Fitting a nanobody to a mixed polar and nonpolar surface

How can one binder cover greasy side chains while satisfying the charges beside them? This site mixes aromatic rings and leucines with acidic and basic groups, which are costly to bury without a partner. The target is an NADH:ubiquinone oxidoreductase 30kDa subunit domain-containing protein from unclassified Verrucomicrobiota. All structures and binding effects here are computed, and none is an experimental measurement.

Target sequence: MRPDRVVDDAELLDRNGFALDAVTGMDWIAENEMEVVYDYFHPADSCRVVVRTRVPRSKPEVPTISQVYPGANWHERETHEFFGIVFLGHPNLTPLLLPEDATYHPLRKDFVA

Starting nanobody: QVQLVESGGGLVRPGGSLRLSCAASGSISRFDAMGWYRQAPGKQRELVARIYKRGRTLYADSVKGRFTISRDNAKNAVYLQMNSLKPEDTAVYYCNALDYRGDGKLYWGQGTQVTVSS

Predicted structure:
């Protein structure tokens, strides 16, 4: 999935009654990419849709979907915190769970505690 | 105000197992995400495991394959099964929960000590 399409996909899914379950990341270090994974579900029939987008690890940027799904706001903060993925247009990407001045991303494959 | 209470920590030998529990004063079905974090002396706090409302999970690479996060809405608890424990797993383990759709707050427990030593 192209990163510039994630908002359009979110809008389509929202119009079709899908709720957002989670926004998470994956570090594809061998391929020099980051991935954002969007888990959606439809409450009426338990149908699930998974949207995946990959971005360069050196510039890991995707548009925020928080204006479509307000619940994405803190999912994206977590994912930024965990992986260093930047959600363009997000109002506040400061750490949620780590110390406020943290510059480390503990789910990156090259992270050392 | 939600309170989280961890239990199940202790002293264990390398290769041993522990099961941490995190009990909530309110229903855990309200939380959008719950997780376990740890901090060893002189080290930065790190994610151990995360579980989302509908069951998606994440794990730190250092624990993947050894630790399992689970939730039991009927028992109102989240668990961390820790197998094949190593001295490097020694830390205070914290439970947290995010109530985005409720009060928008992140809740932390007080922590439980896990010590892995010969």
């Amino acid at each position: 999935m192209r990163p510039d399409r994630v908002v359009d996909d979110a809008e389509l899914l929202d119009r079709n009654g899908f709720a957002l379950d989670a926004v998470t990341g994956m570090d594809w270090i061998a391929e020099n990419e980051m991935e954002v994974v969007y888990d959606y579900f439809h409450p009426a029939d338990s149908c699930r849709v998974v949207v995946r987008t990959r971005v360069p690890r050196s510039k890991p940027e995707v548009p925020t979907i928080s204006q479509v799904y307000p619940g994405a706001n803190w999912h994206e903060r977590e994912t930024h915190e965990f992986f260093g993925i930047v959600f363009l247009g997000h109002p506040n990407l400061t750490p949620l769970l780590l110390p406020e001045d943290a510059t480390y991303h503990p789910l990156r494959k090259d992270f050392v505690a | 105000q939600v309170q989280l209470v961890e239990s199940g920590g202790g002293l264990v030998r390398p290769g041993g197992s522990l099961r941490l529990s995190c009990a909530a004063s309110g229903s855990i079905s309200r939380f959008d995400a719950m997780g376990w974090y740890r901090q060893a002396p002189g080290k930065q706090r790190e994610l151990v495991a995360r579980i989302y409302k509908r069951g998606r999970t994440l794990y730190a690479d250092s624990v993947k394959g050894r630790f399992t996060i689970s939730r039991d809405n009927a028992k109102n608890a989240v668990y961390l099964q820790m197998n094949s424990l190593k001295p490097e797993d020694t830390a205070v383990y914290y439970c947290n929960a995010l109530d985005y759709r409720g009060d928008g707050k992140l809740y932390w427990g007080q922590g439980t000590q896990v010590t892995v030593s010969s």

Numbering runs sequentially along each chain, not by an antibody scheme. Each step mutates the template, the best nanobody so far, and is compared with it.

1. Q: What happens with Tyr52Ser in CDR2 and Leu106Gly in CDR3? A: Predicted binding is much weaker, and the template stays. Tyr52 lies against the target's Ala22, Thr24, Trp74 and His75 and hydrogen-bonds to its Glu78, while Leu106 meets target Leu96 and Leu97. The variant has no reliable pose, and either truncation could be responsible.

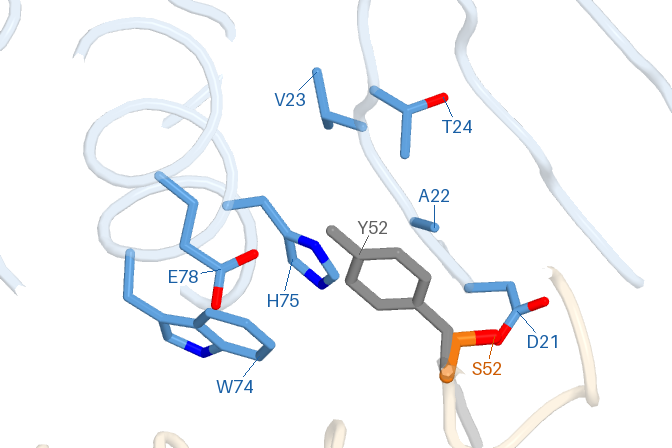
Tyr52Ser near target Ala22, Thr24 and Glu78, with the old side chain gray, the new one orange and target residues blue. In every panel, a dashed line is a polar contact in that particular model; only those that persist from model to model count as bonds in the text.

2. Q: How does Arg54Tyr in CDR2 fare? A: Predicted affinity is far lower, so it is discarded. Arg54 rests on the target's Asp21 and Phe41, whereas the tyrosine variant cannot be placed with confidence. A broad, rigid ring may fit poorly here.

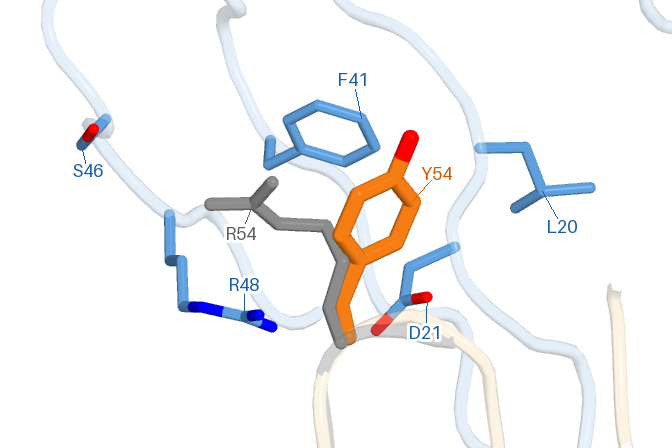
Arg54Tyr on the earlier pose, near target Asp21, Phe41 and Arg48.

3. Q: What does Leu98Ala in CDR3 do? A: Predicted binding is stronger, and this becomes the template. Binder position 98 loses its contact with target Trp74, as do Asp32 and Ala33, and Arg56 loses a hydrogen bond to target Thr24. In exchange, Tyr100 packs against and hydrogen-bonds to target Glu78, and Leu58 reaches target Leu107. Removing bulk seems to let the loops settle differently.

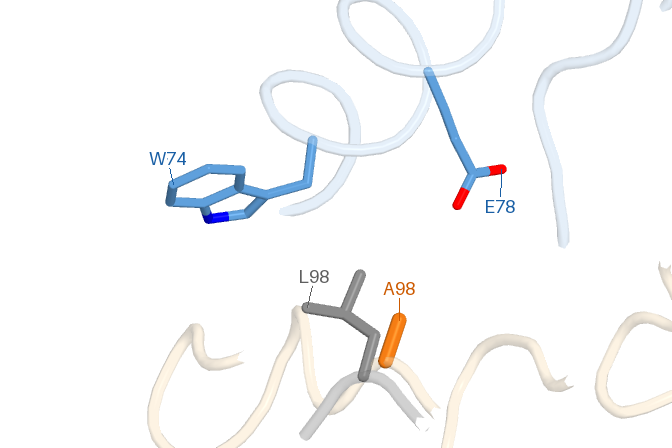
Leu98Ala near target Trp74 and Glu78.

4. Q: What follows from Asp32Asn in CDR1? A: Predicted affinity is higher, and the mutation is carried forward. Asp32 has no lasting contact, and Asn32 only grazes target His75. However, the binder's Gly102 gains a backbone hydrogen bond to target Trp74, and Tyr52 trades packing on target His75 for Glu78. Losing a negative charge at similar size may help indirectly.

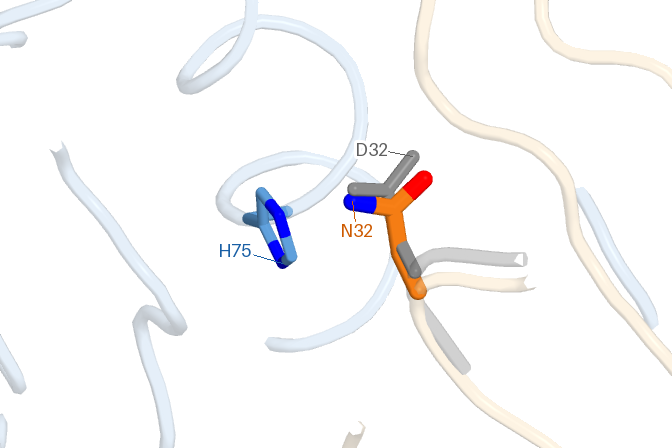
Asp32Asn beside target His75.

5. Q: What about Arg50Lys with Tyr59His, both in CDR2? A: This variant is expected to be a much weaker binder and is dropped. Arg50 forms a salt bridge with target Glu78 and leans on target Phe82, while Tyr59 just brushes target Leu107. No dependable pose remains. Lysine keeps the charge without arginine's flat guanidinium group, a plausible cause, though the histidine may contribute.

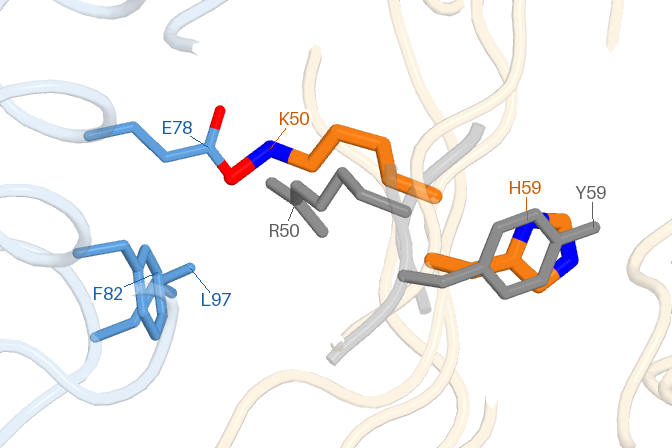
Arg50Lys, made with Tyr59His, near target Glu78 and Phe82.

6. Q: How does the interface respond to Leu58Phe in CDR2? A: Predicted binding is far weaker, leaving the template unchanged. Leu58 nestles among the target's Thr24, Phe82 and Leu107; phenylalanine meets target Phe83 instead. The pose shifts, and both Tyr52 and Tyr100 lose their packing on target Glu78. The ring is probably too bulky.

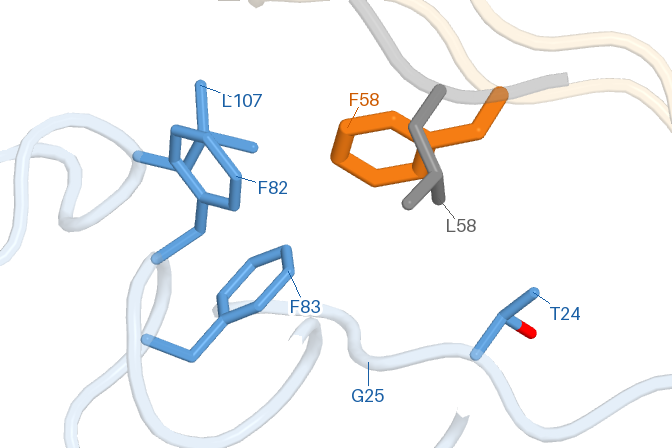
Leu58Phe among target Thr24, Phe82, Phe83 and Leu107.

7. Q: What is the effect of Tyr100Asp in CDR3? A: Predicted affinity is much lower, and tyrosine stays. Its ring touches the target's Trp74, His75, Glu78 and Leu96, and it hydrogen-bonds to Glu78. Aspartate holds none of these and may be repelled by that glutamate. The binder's Asn32, Ala33 and Ala98 now meet target Trp74, but Gly102's hydrogen bond disappears.

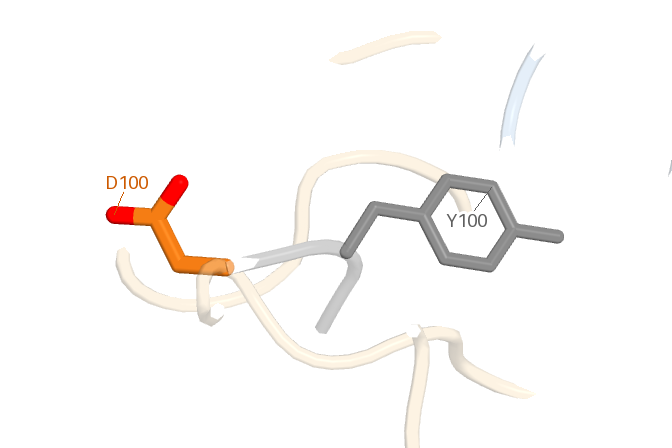
Tyr100Asp, with the old binder laid onto the new pose and no target residue close enough to draw.

8. Q: What does Tyr52Leu bring? A: Predicted binding is much weaker, so the template holds. Tyr52 now packs against the target's Ala22, Thr24 and Glu78, still hydrogen-bonding to the last. Leucine yields no trustworthy pose, suggesting that nonpolar bulk alone is insufficient.

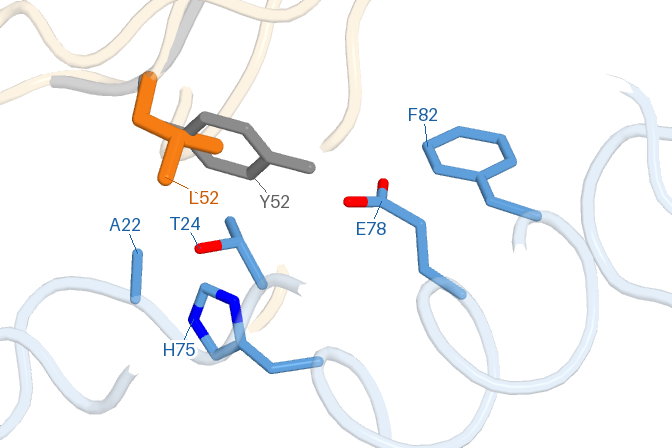
Tyr52Leu on the earlier pose, near target Ala22, Thr24 and Glu78.

9. Q: And Tyr52Val? A: It is expected to be a far weaker binder and is set aside. Again the pose is unresolved. Valine is shorter still, and like leucine it lacks the ring and hydroxyl that tyrosine presents to target Glu78.

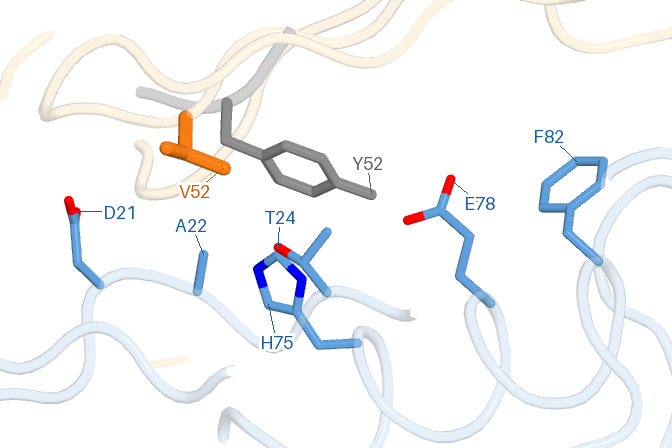
Tyr52Val near target Ala22, Thr24 and Glu78.

10. Q: What happens with Asn96Arg at the base of CDR3? A: Predicted affinity is far lower, and asparagine stays. Asn96 only skims target Leu97, so lost contacts hardly explain the absence of a credible pose. A long, charged side chain may crowd this nonpolar patch or disturb the loop.

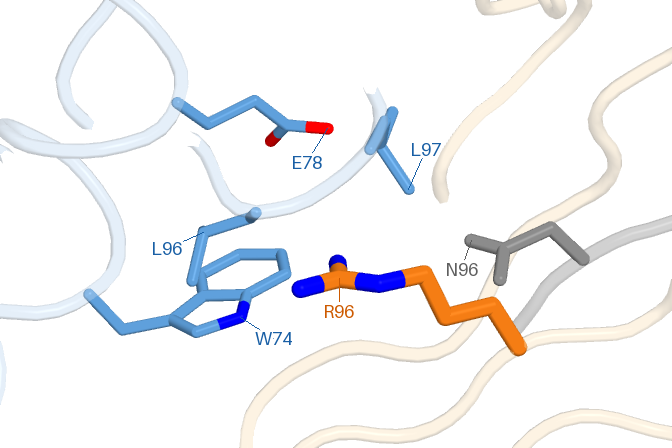
Asn96Arg near target Glu78, Leu96 and Leu97.

11. Q: How does Asn32Phe fare? A: Predicted binding is much weaker, so it is not kept. Phenylalanine presses on target His75, which asparagine only grazed, but the hydrogen bond from the binder's Gly102 to target Trp74 is lost. The added contact may come at the expense of CDR3's placement.

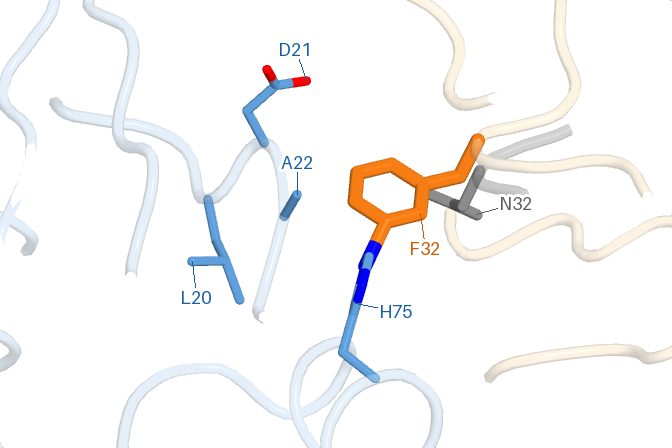
Asn32Phe near target Asp21, Ala22 and His75.

12. Q: What does Arg50Gly do? A: Predicted affinity is much lower, and arginine remains. The salt bridge to target Glu78 and the contact with target Phe82 vanish. The nanobody takes a different pose, with Gly50 only just reaching target Leu97. This isolated mutation suggests that Arg50 helps orient the binder.

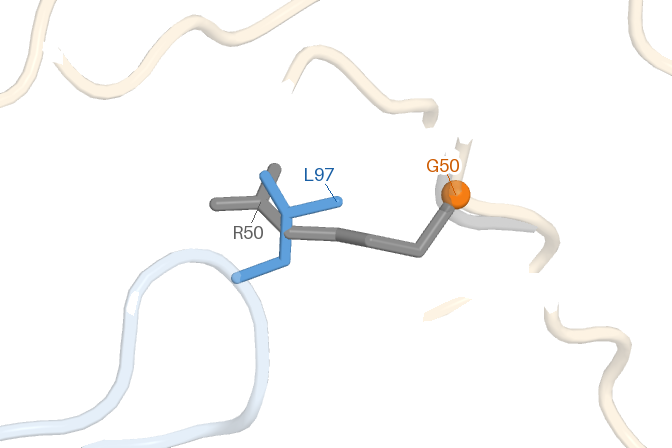
Arg50Gly near target Leu97, with the old binder laid onto the new pose.

13. Q: What comes of Arg50Asn with Tyr52Ser? A: The pair is expected to be a much weaker binder and is discarded. Both original side chains engage target Glu78, and without them no convincing pose emerges. The replacements are polar but probably too short, though their effects cannot be separated.

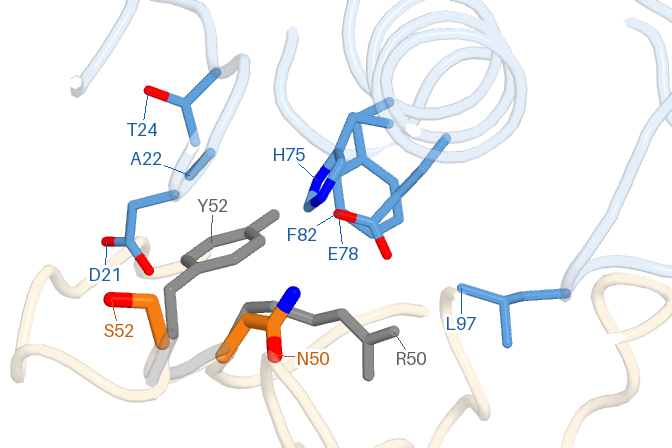
Tyr52Ser and Arg50Asn on the earlier pose, near target Thr24, Glu78 and Phe82.

14. Q: What about Arg54Gln with Leu58Ser? A: Predicted binding is far weaker, and neither is retained. Gln54 leaves target Phe41 but hydrogen-bonds to target Asp21 and Arg48 and touches target Asp39. Ser58 gives up leucine's nonpolar packing, keeping only a faint touch on target Leu107. The binder's Asp61 also loses its salt bridge to target Lys109, and Gln44 leaves target Tyr104. Lost packing may outweigh the new hydrogen bonds, but neither mutation is tested alone.

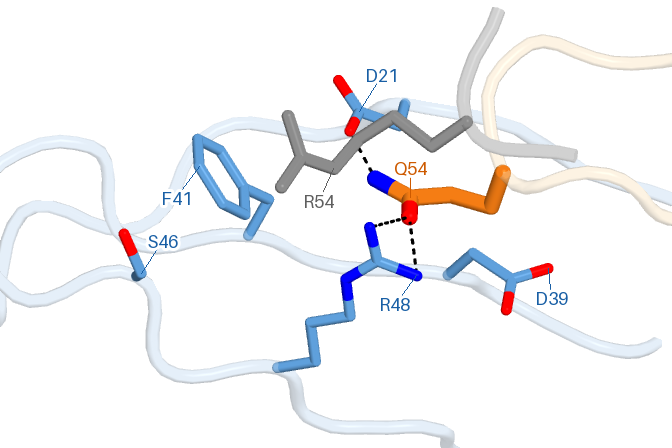
Arg54Gln near target Asp21, Asp39 and Arg48.

15. Q: What follows from Arg54Leu with Arg101Ser in CDR3? A: Predicted affinity is higher, and both enter the template. Leu54 keeps arginine's contacts with target Asp21 and Phe41, adds packing on target Arg48, and makes a backbone hydrogen bond to that aspartate. Removing a positive charge near target Arg48 may help. Binder position 101 has no stable contact before or after, yet the credit belongs to the pair.

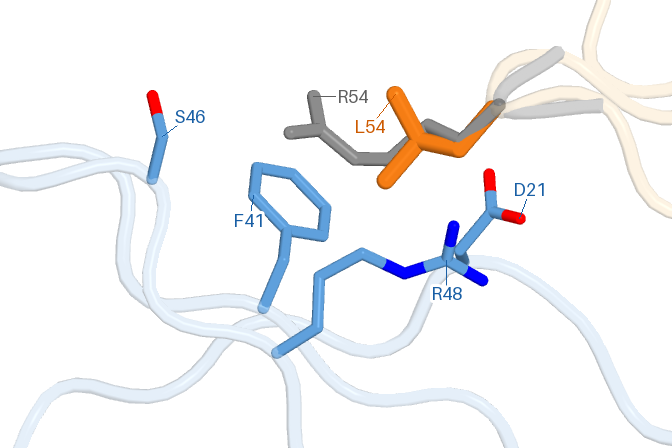
Arg54Leu near target Asp21, Phe41 and Arg48.

16. Q: What happens with Tyr52Asn and, in CDR3, Gly104Tyr? A: Predicted binding is much weaker, so the template stands. No reliable pose is found. Asparagine probably cannot reproduce Tyr52's reach across target Ala22, Thr24 and Glu78, and a ring may not fit where Gly104 skims target Trp74. Either could be responsible.

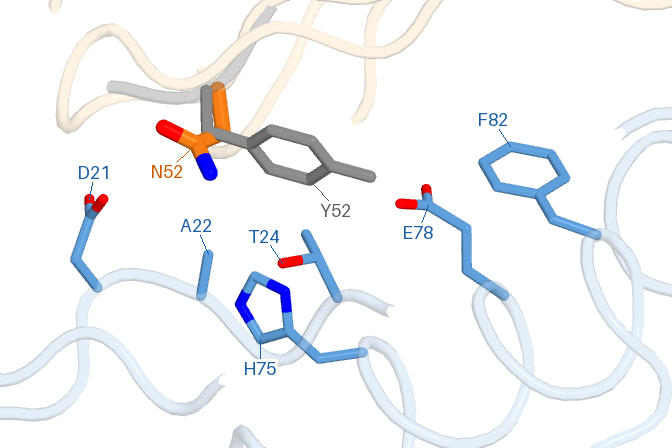
Tyr52Asn on the earlier pose, near target Ala22, Thr24 and Glu78.

The best design is the template from step 15, carrying Asp32Asn, Arg54Leu, Leu98Ala and Arg101Ser. Its predicted binding is much stronger than the starting nanobody's, and its interface is modelled with confidence.

Final nanobody: QVQLVESGGGLVRPGGSLRLSCAASGSISRFNAMGWYRQAPGKQRELVARIYKLGRTLYADSVKGRFTISRDNAKNAVYLQMNSLKPEDTAVYYCNAADYSGDGKLYWGQGTQVTVSS

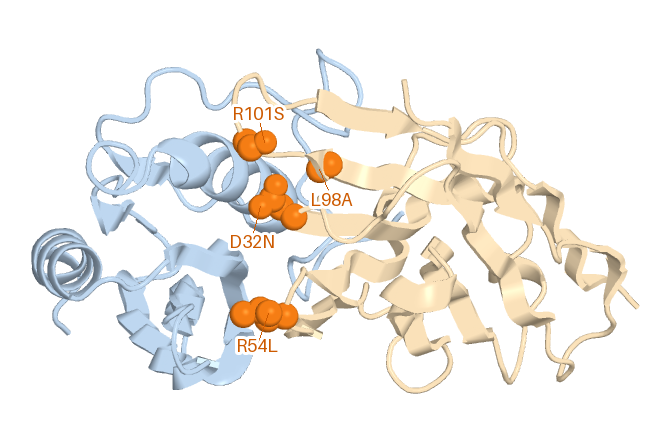
The final complex, with the target pale blue, the binder pale orange and the changed side chains as orange spheres.

What does this target want? The predictions favor surrounding its Glu78 with the binder's Arg50 for a salt bridge, and Tyr52 and Tyr100 for ring packing and hydrogen bonds. They favor leucine at binder position 58, against target Phe82 and Leu107, a small side chain at 98 and a compact, neutral one at 32. Leu54 is favored in combination with Ser101.

The model also retains salt bridges from binder Arg56 and Asp61 to target Asp39 and Lys109, and packing of binder Tyr37, Leu106 and Trp108 on target Leu97, though none is tested alone. The predictions argue against shortening the binder's three partners of Glu78, placing aromatic rings at binder positions 32, 54 or 58, or putting arginine at 96.